Swapping residues in an antibody against a CP4-like integrase

The target is a CP4-like integrase from Enterobacteriaceae, possibly just one domain of it: MKLNARQVDTAKPREKAYQLADGAGLYLEVVPSGSRYWRMKYRFNGKEKRMAFGVYPAVSLAQARALRNKAKKKLAEGIDPSFAKK

The starting antibody Fv, numbered sequentially along each chain, is: VH: EVKLQESGGGLVQPGGSMKLSCVASGFTFTESWMSWVRQSPEKGLEWVAEIWNPFLDYATHYAESVKGKFIISRDDSKSRLYLQMNSLRAEDTGIYYCVLRDFEKYDQGYWGQGTSVTVSS VL: DIQLTQSPAFMAASPGEKVTITCSVSSSIQTSSLHWYQQKSETSPKPWIYGASHLASGVPVRFSGSGSGTSYSLTISSMEAEDAATYYCQQLGSTPYTFGGGTKLEIK

Predicted complex (target, then binder):
Amino acid sequence: MKLNARQVDTAKPREKAYQLADGAGLYLEVVPSGSRYWRMKYRFNGKEKRMAFGVYPAVSLAQARALRNKAKKKLAEGIDPSFAKK
Amino acid sequence: EVKLQESGGGLVQPGGSMKLSCVASGFTFTESWMSWVRQSPEKGLEWVAEIWNPFLDYATHYAESVKGKFIISRDDSKSRLYLQMNSLRAEDTGIYYCVLRDFEKYDQGYWGQGTSVTVSS
Amino acid sequence: DIQLTQSPAFMAASPGEKVTITCSVSSSIQTSSLHWYQQKSETSPKPWIYGASHLASGVPVRFSGSGSGTSYSLTISSMEAEDAATYYCQQLGSTPYTFGGGTKLEIK
């Protein structure tokens, strides 16, 4: 289920961290302090992995989706998107 | 355990240049956002610059007071953060801290011990 | 730029006294973006309170933080000698990531 900007902006902290999915591996993690982090779950070489895209609102929903697309393109090329390059 | 060790400070004349370095360990450097913060008696704590991780194309942001004369950079193969400081003025005097912004551990910031920069004639 | 104004700039408190330090923010920020640091002489600032109200690891429970929007505070319920330090607020919501001017807290 895709998020909308209102859901992201109004997400409230809970006693424990929780996740709001946008689909295709992208999700917003809401931590007890109220911080909201963009993360992506993906698989590489048979292992489940995750990576961080940054914090809302510095990284918007639209930017997070663009980063997911960039990461999925690297995966299609056989490259781990969390791998650093020079 | 996260460790940040700054170096490269010292005495420099006005108009001079200096390059600060920070060696990092104990976390995934390539996923981190890194920054420099300085402190002086006159101005207190002042954020200087940040650099994002490689996946975000090393996006950088600068305080207006240093834009155009300081350059933040990083070498992910060496887990090092740098600050090239040019056209130094007395107002740039202070202690410079390397600061990690770690999104896995609640964005609380991890600070090095600092390196002292004195711009004096 | 978002300006942070701390009040008071300086104060002294007797052991056991309640202390309140304020941080006024020039435009509304999210509470998750407001942080407090403690700095003692000759040391680097230490994370103290994050997200306006959450204590960093090792911070005594006599400390608390509160606030929202443009008004935030750090409170010590009962002053102890070890709490003498300079306290800074910072916003991490948008660049430039500005700091308050600090509050120097001394023990009487």

Every structure and every effect on binding here comes from computation, not experiment.

Would a variant with D to V at heavy position 107 bind better or worse than the starting design? Worse, by prediction. Heavy D107, in CDR-H3, rests against the target's Y37, while the valine variant cannot be placed reliably. A greasy side chain may be a poor substitute for the acid. The starting design remains the incumbent.

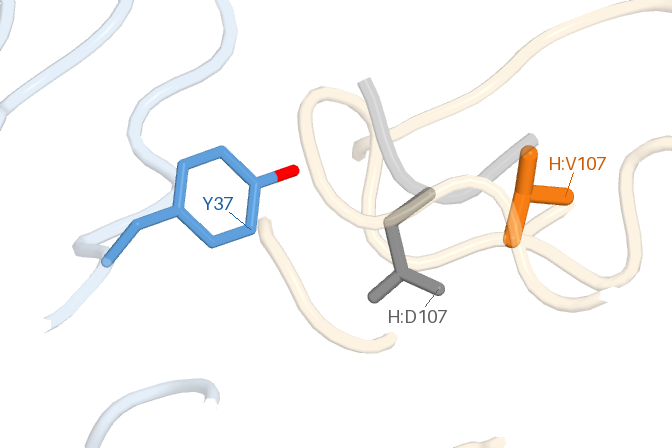
D to V at heavy 107 near target Y37, overlaid on the earlier pose, with the old side chain gray, the new one orange and target residues blue. Each close-up shows one of several predicted models, with close polar atoms joined by dashes; the text goes by what most predictions agree on, which may be fewer bonds.

Does binding get better or worse with T to N at heavy position 30 plus W to F at heavy position 33? Worse, most likely. In CDR-H1, T30 meets the target's A84, and W33 spreads over its G54, V55, A58 and V59. The variant's pose is uncertain. A smaller ring may cover that nonpolar patch less well, but either swap could be responsible.

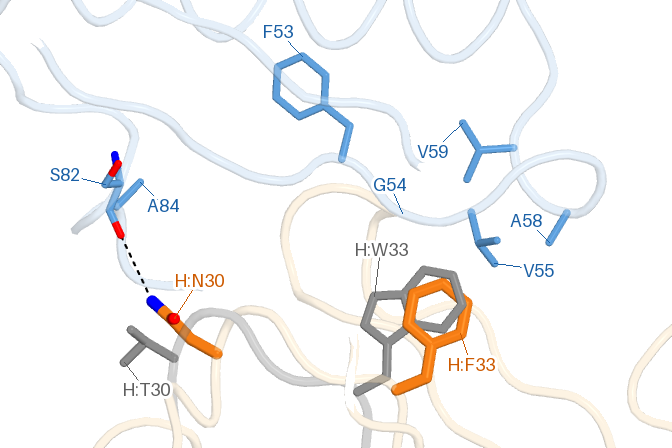
T to N at heavy 30 and W to F at heavy 33, with target G54, V55, A58, V59 and A84.

True or false: Q to F at light position 30, together with H to F at light position 54, would boost affinity? True, predicted affinity goes up. In CDR-L1, position 30 trades a hydrogen bond to the target's R36 for packing against it. In CDR-L2, the histidine meets only target S33, whereas phenylalanine also reaches P32. Aromatic rings often sit well on arginine and proline, though neither swap can claim the credit alone. Heavy D107 loses its packing on target Y37, but the pair becomes part of the new incumbent.

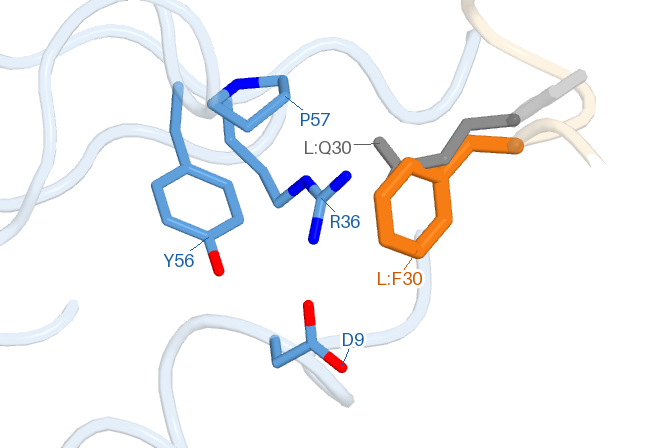
Q to F at light 30, with target D9, R36, Y56 and P57.

Does F to I at heavy position 55, combined with S to G at light position 32, affect binding? It seems to: modelled binding weakens. Heavy F55, in CDR-H2, nestles among the target's M51, F53, L67, K70, A71, K74 and P81, while light S32 lies against target G34. No trustworthy pose emerges for the variant. Both swaps remove bulk, and this round cannot separate their effects.

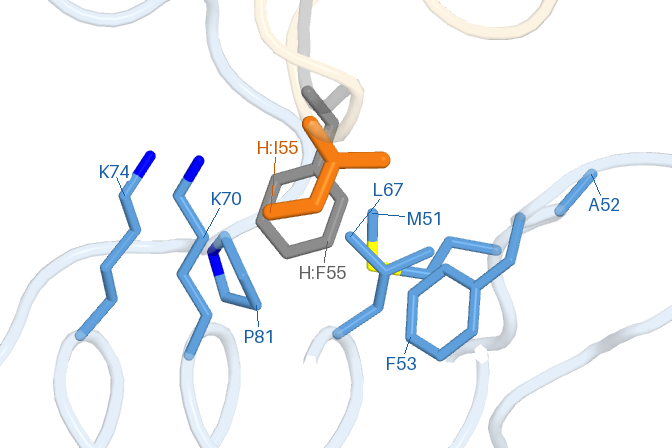
F to I at heavy 55, with target M51, F53, L67, K70, K74 and P81.

Is binding impaired by L to R at heavy position 56 with G to R at light position 93? Yes, severely, the prediction says. Heavy L56 leans on the target's F53 and L67, and light G93 just grazes its P57. The variant finds no clear placement. Charge on a hydrophobic patch could be the trouble, as could crowding where glycine was.

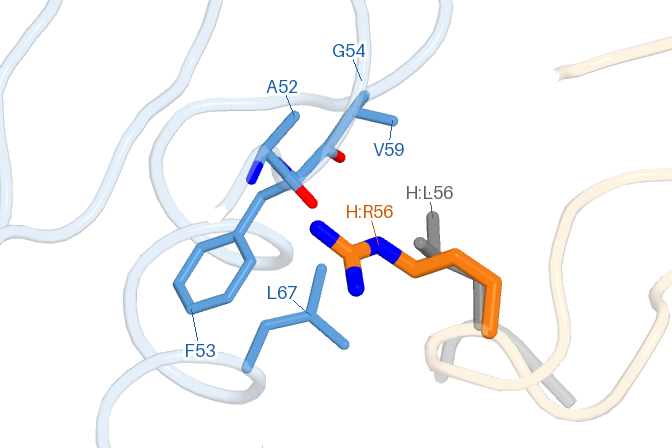
L to R at heavy 56, overlaid on the earlier pose, with target F53, V59 and L67.

Is K to S at heavy position 105 an improvement? No, it is a large predicted regression. K105 only brushes the target's Y37, yet with serine the pose becomes unreliable. So slight a contact doesn't explain the loss; perhaps the lysine helps shape CDR-H3.

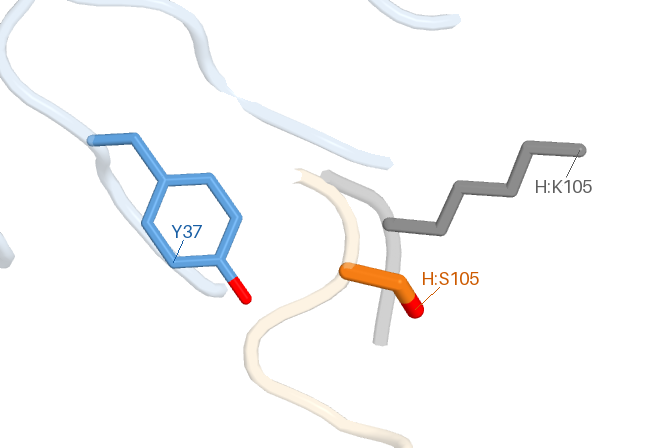
K to S at heavy 105, overlaid on the earlier pose, near target Y37.

Suppose we could order E to Q at heavy position 104: would it bind better or worse than the incumbent? Neither, it is predicted to be about the same. The glutamate forms a salt bridge with the target's R50, while glutamine merely skims its R39. That bridge appears dispensable in this design. The incumbent keeps E104.

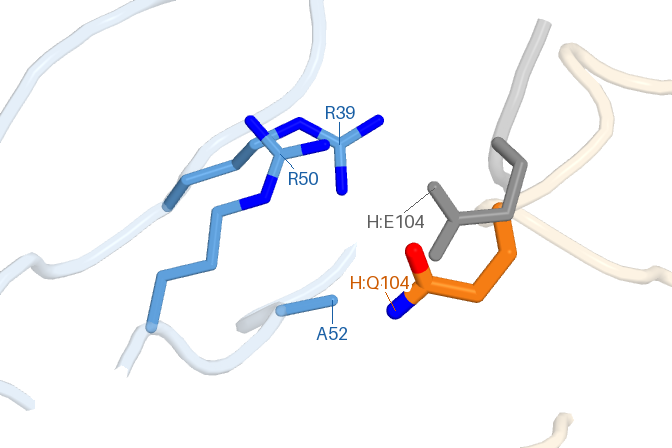
E to Q at heavy 104, with target R39, R50 and A52.

Which way does binding move with Y to H at heavy position 106? Toward better, most likely. The tyrosine has only a glancing contact with the target's Y37, but with histidine this position makes a backbone hydrogen bond to it. The smaller ring may let CDR-H3 settle closer to that strand. The swap joins the incumbent.

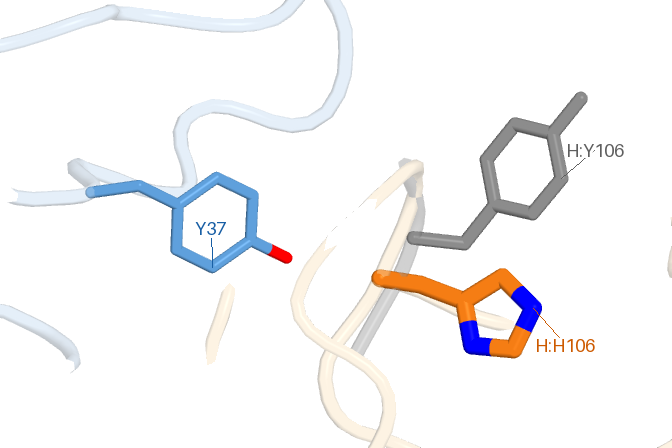
Y to H at heavy 106, beside target Y37.

True or false: F to I at heavy position 55, on its own, would raise affinity? False; computed affinity goes down. Isoleucine keeps the backbone hydrogen bond to the target's K70 and still meets F53, L67 and K70, but gives up M51, A71, K74 and P81. Nearby, heavy E31 picks up target M51, and heavy L56 takes over target V59 from heavy W52. Being hydrophobic is apparently not enough here without the ring's reach.

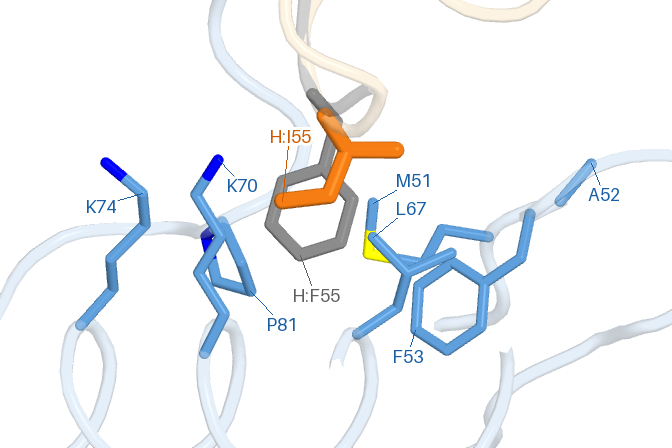
F to I at heavy 55, among target M51, F53, L67, K70, K74 and P81.

Does F to R at heavy position 55 make a difference? It seems to: predicted binding weakens sharply. The phenylalanine's extensive packing gives way to a complex that cannot be modelled with confidence. Arginine has length but brings positive charge into a largely hydrophobic pocket edged by the target's K70 and K74, which plausibly suits it even less than isoleucine.

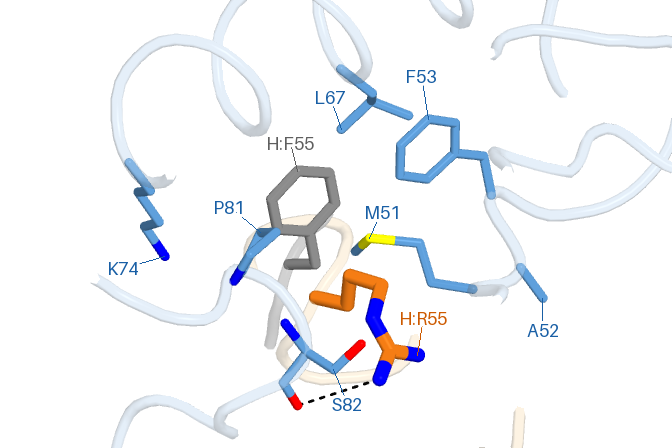
F to R at heavy 55, with target M51, F53, L67, K74 and P81.

Is binding harmed by R to I at heavy position 101? Yes, heavily, in the model. R101, at the base of CDR-H3, makes only faint contact with the target's V55, and the isoleucine variant has no dependable pose. The contacts offer little explanation, though the arginine might support its own loop.

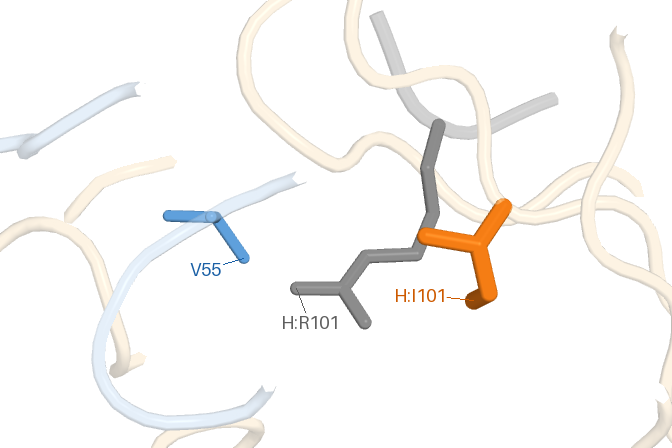
R to I at heavy 101, near target V55.

Does D to G at heavy position 107 improve on the incumbent? No, the computed result is a steep regression. By now D107 only lightly touches the target's S35, Y37 and V55, yet glycine leaves the binder's placement unresolved. Like valine, it lacks the acid, and it may also loosen the loop.

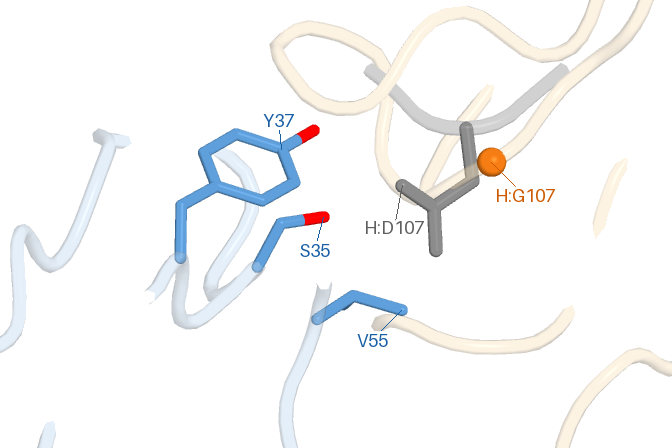
D to G at heavy 107, overlaid on the earlier pose, with target S35, Y37 and V55.

Would R to A at heavy position 101 plus S to D at light position 32 bind better or worse? Much worse, according to the prediction. Heavy R101 grazes the target's V55 and light S32 sits against its G34; after the swaps, no convincing pose remains. Losing the arginine could suffice, given the isoleucine result, but the added acid may contribute.

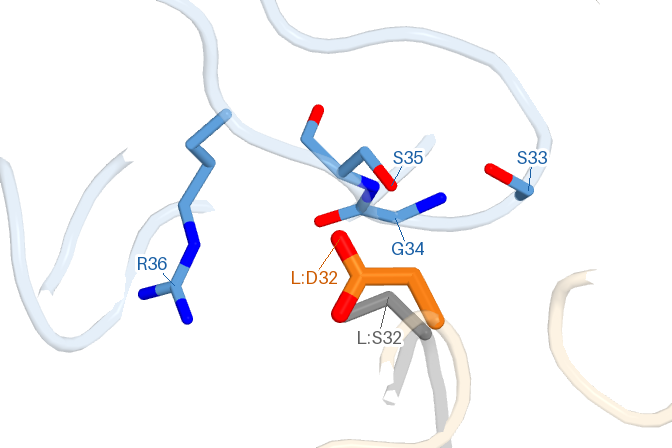
S to D at light 32, overlaid on the earlier pose, with target S33, G34, S35 and R36.

Does binding rise or fall with D to N at heavy position 107? It most likely falls a long way. Asparagine nearly matches aspartate in shape, yet the light contacts with target S35, Y37 and V55 give way to an uncertain pose. With valine and glycine also losing, the negative charge probably matters, although these contacts don't reveal why.

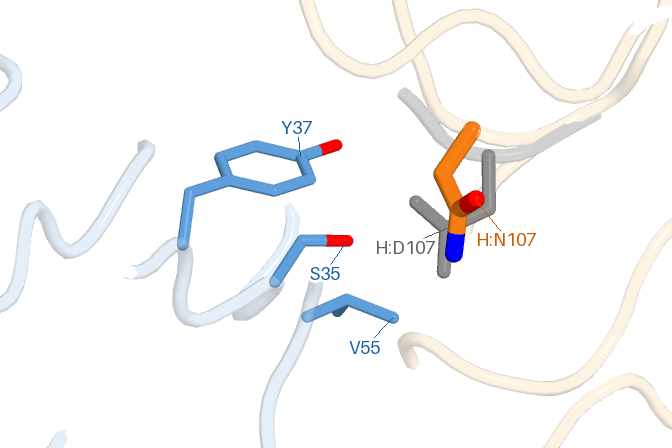
D to N at heavy 107, with target S35, Y37 and V55.

True or false: F to L at heavy position 103 would strengthen binding? True, modelled affinity rises. Leucine lets go of the target's G54 but keeps the packing on Y37 and V55 and the backbone hydrogen bond to R39. Next door, heavy E104 gains a salt bridge and a backbone hydrogen bond to that same R39. A trimmer side chain may let the loop seat better. This swap is carried forward.

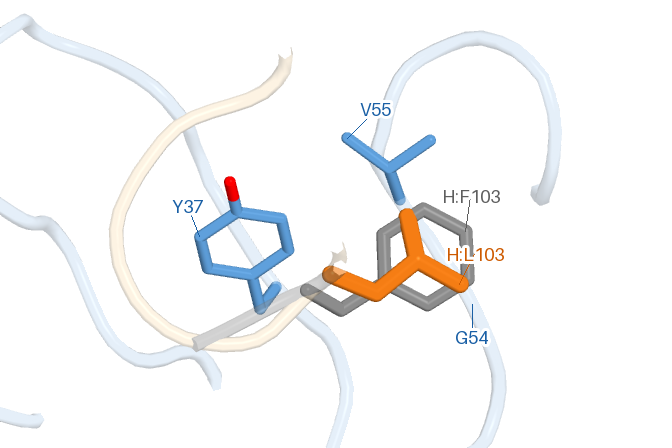
F to L at heavy 103, with target Y37, G54 and V55.

The best design overall has phenylalanine at light positions 30 and 54, histidine at heavy 106 and leucine at heavy 103. It is predicted to bind far better than the start, with moderate confidence in the modelled interface.

Its sequence is: VH: EVKLQESGGGLVQPGGSMKLSCVASGFTFTESWMSWVRQSPEKGLEWVAEIWNPFLDYATHYAESVKGKFIISRDDSKSRLYLQMNSLRAEDTGIYYCVLRDLEKHDQGYWGQGTSVTVSS VL: DIQLTQSPAFMAASPGEKVTITCSVSSSIFTSSLHWYQQKSETSPKPWIYGASFLASGVPVRFSGSGSGTSYSLTISSMEAEDAATYYCQQLGSTPYTFGGGTKLEIK

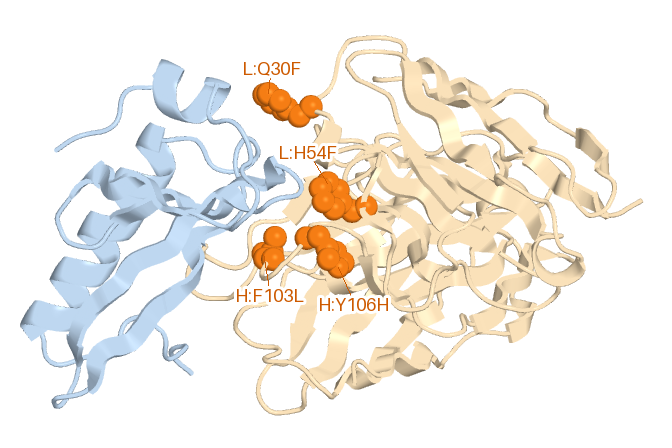
The final complex, with the target pale blue, the binder pale orange and the changed side chains as orange spheres.

So what does this target want? The predictions favor an aromatic ring at heavy 55, in the pocket around target F53 and L67, with heavy L56 alongside and heavy D57 pairing with target K70. They favor keeping heavy W33 over the target's G54 to V59 stretch, though W33 and L56 are only swapped in pairs. Along the target's Y37 and R39, they prefer leucine at heavy 103 and histidine at heavy 106, which both make backbone hydrogen bonds; heavy 104 tolerates glutamine in the one design tested. On the light chain, they favor phenylalanines at 30 and 54, taken together, against target R36, P32 and S33.

The predictions argue against shrinking or charging heavy 55, and against replacing heavy R101, K105 or D107. Those charged CDR-H3 residues have little contact with the target when swapped, yet every replacement tried is predicted to weaken binding.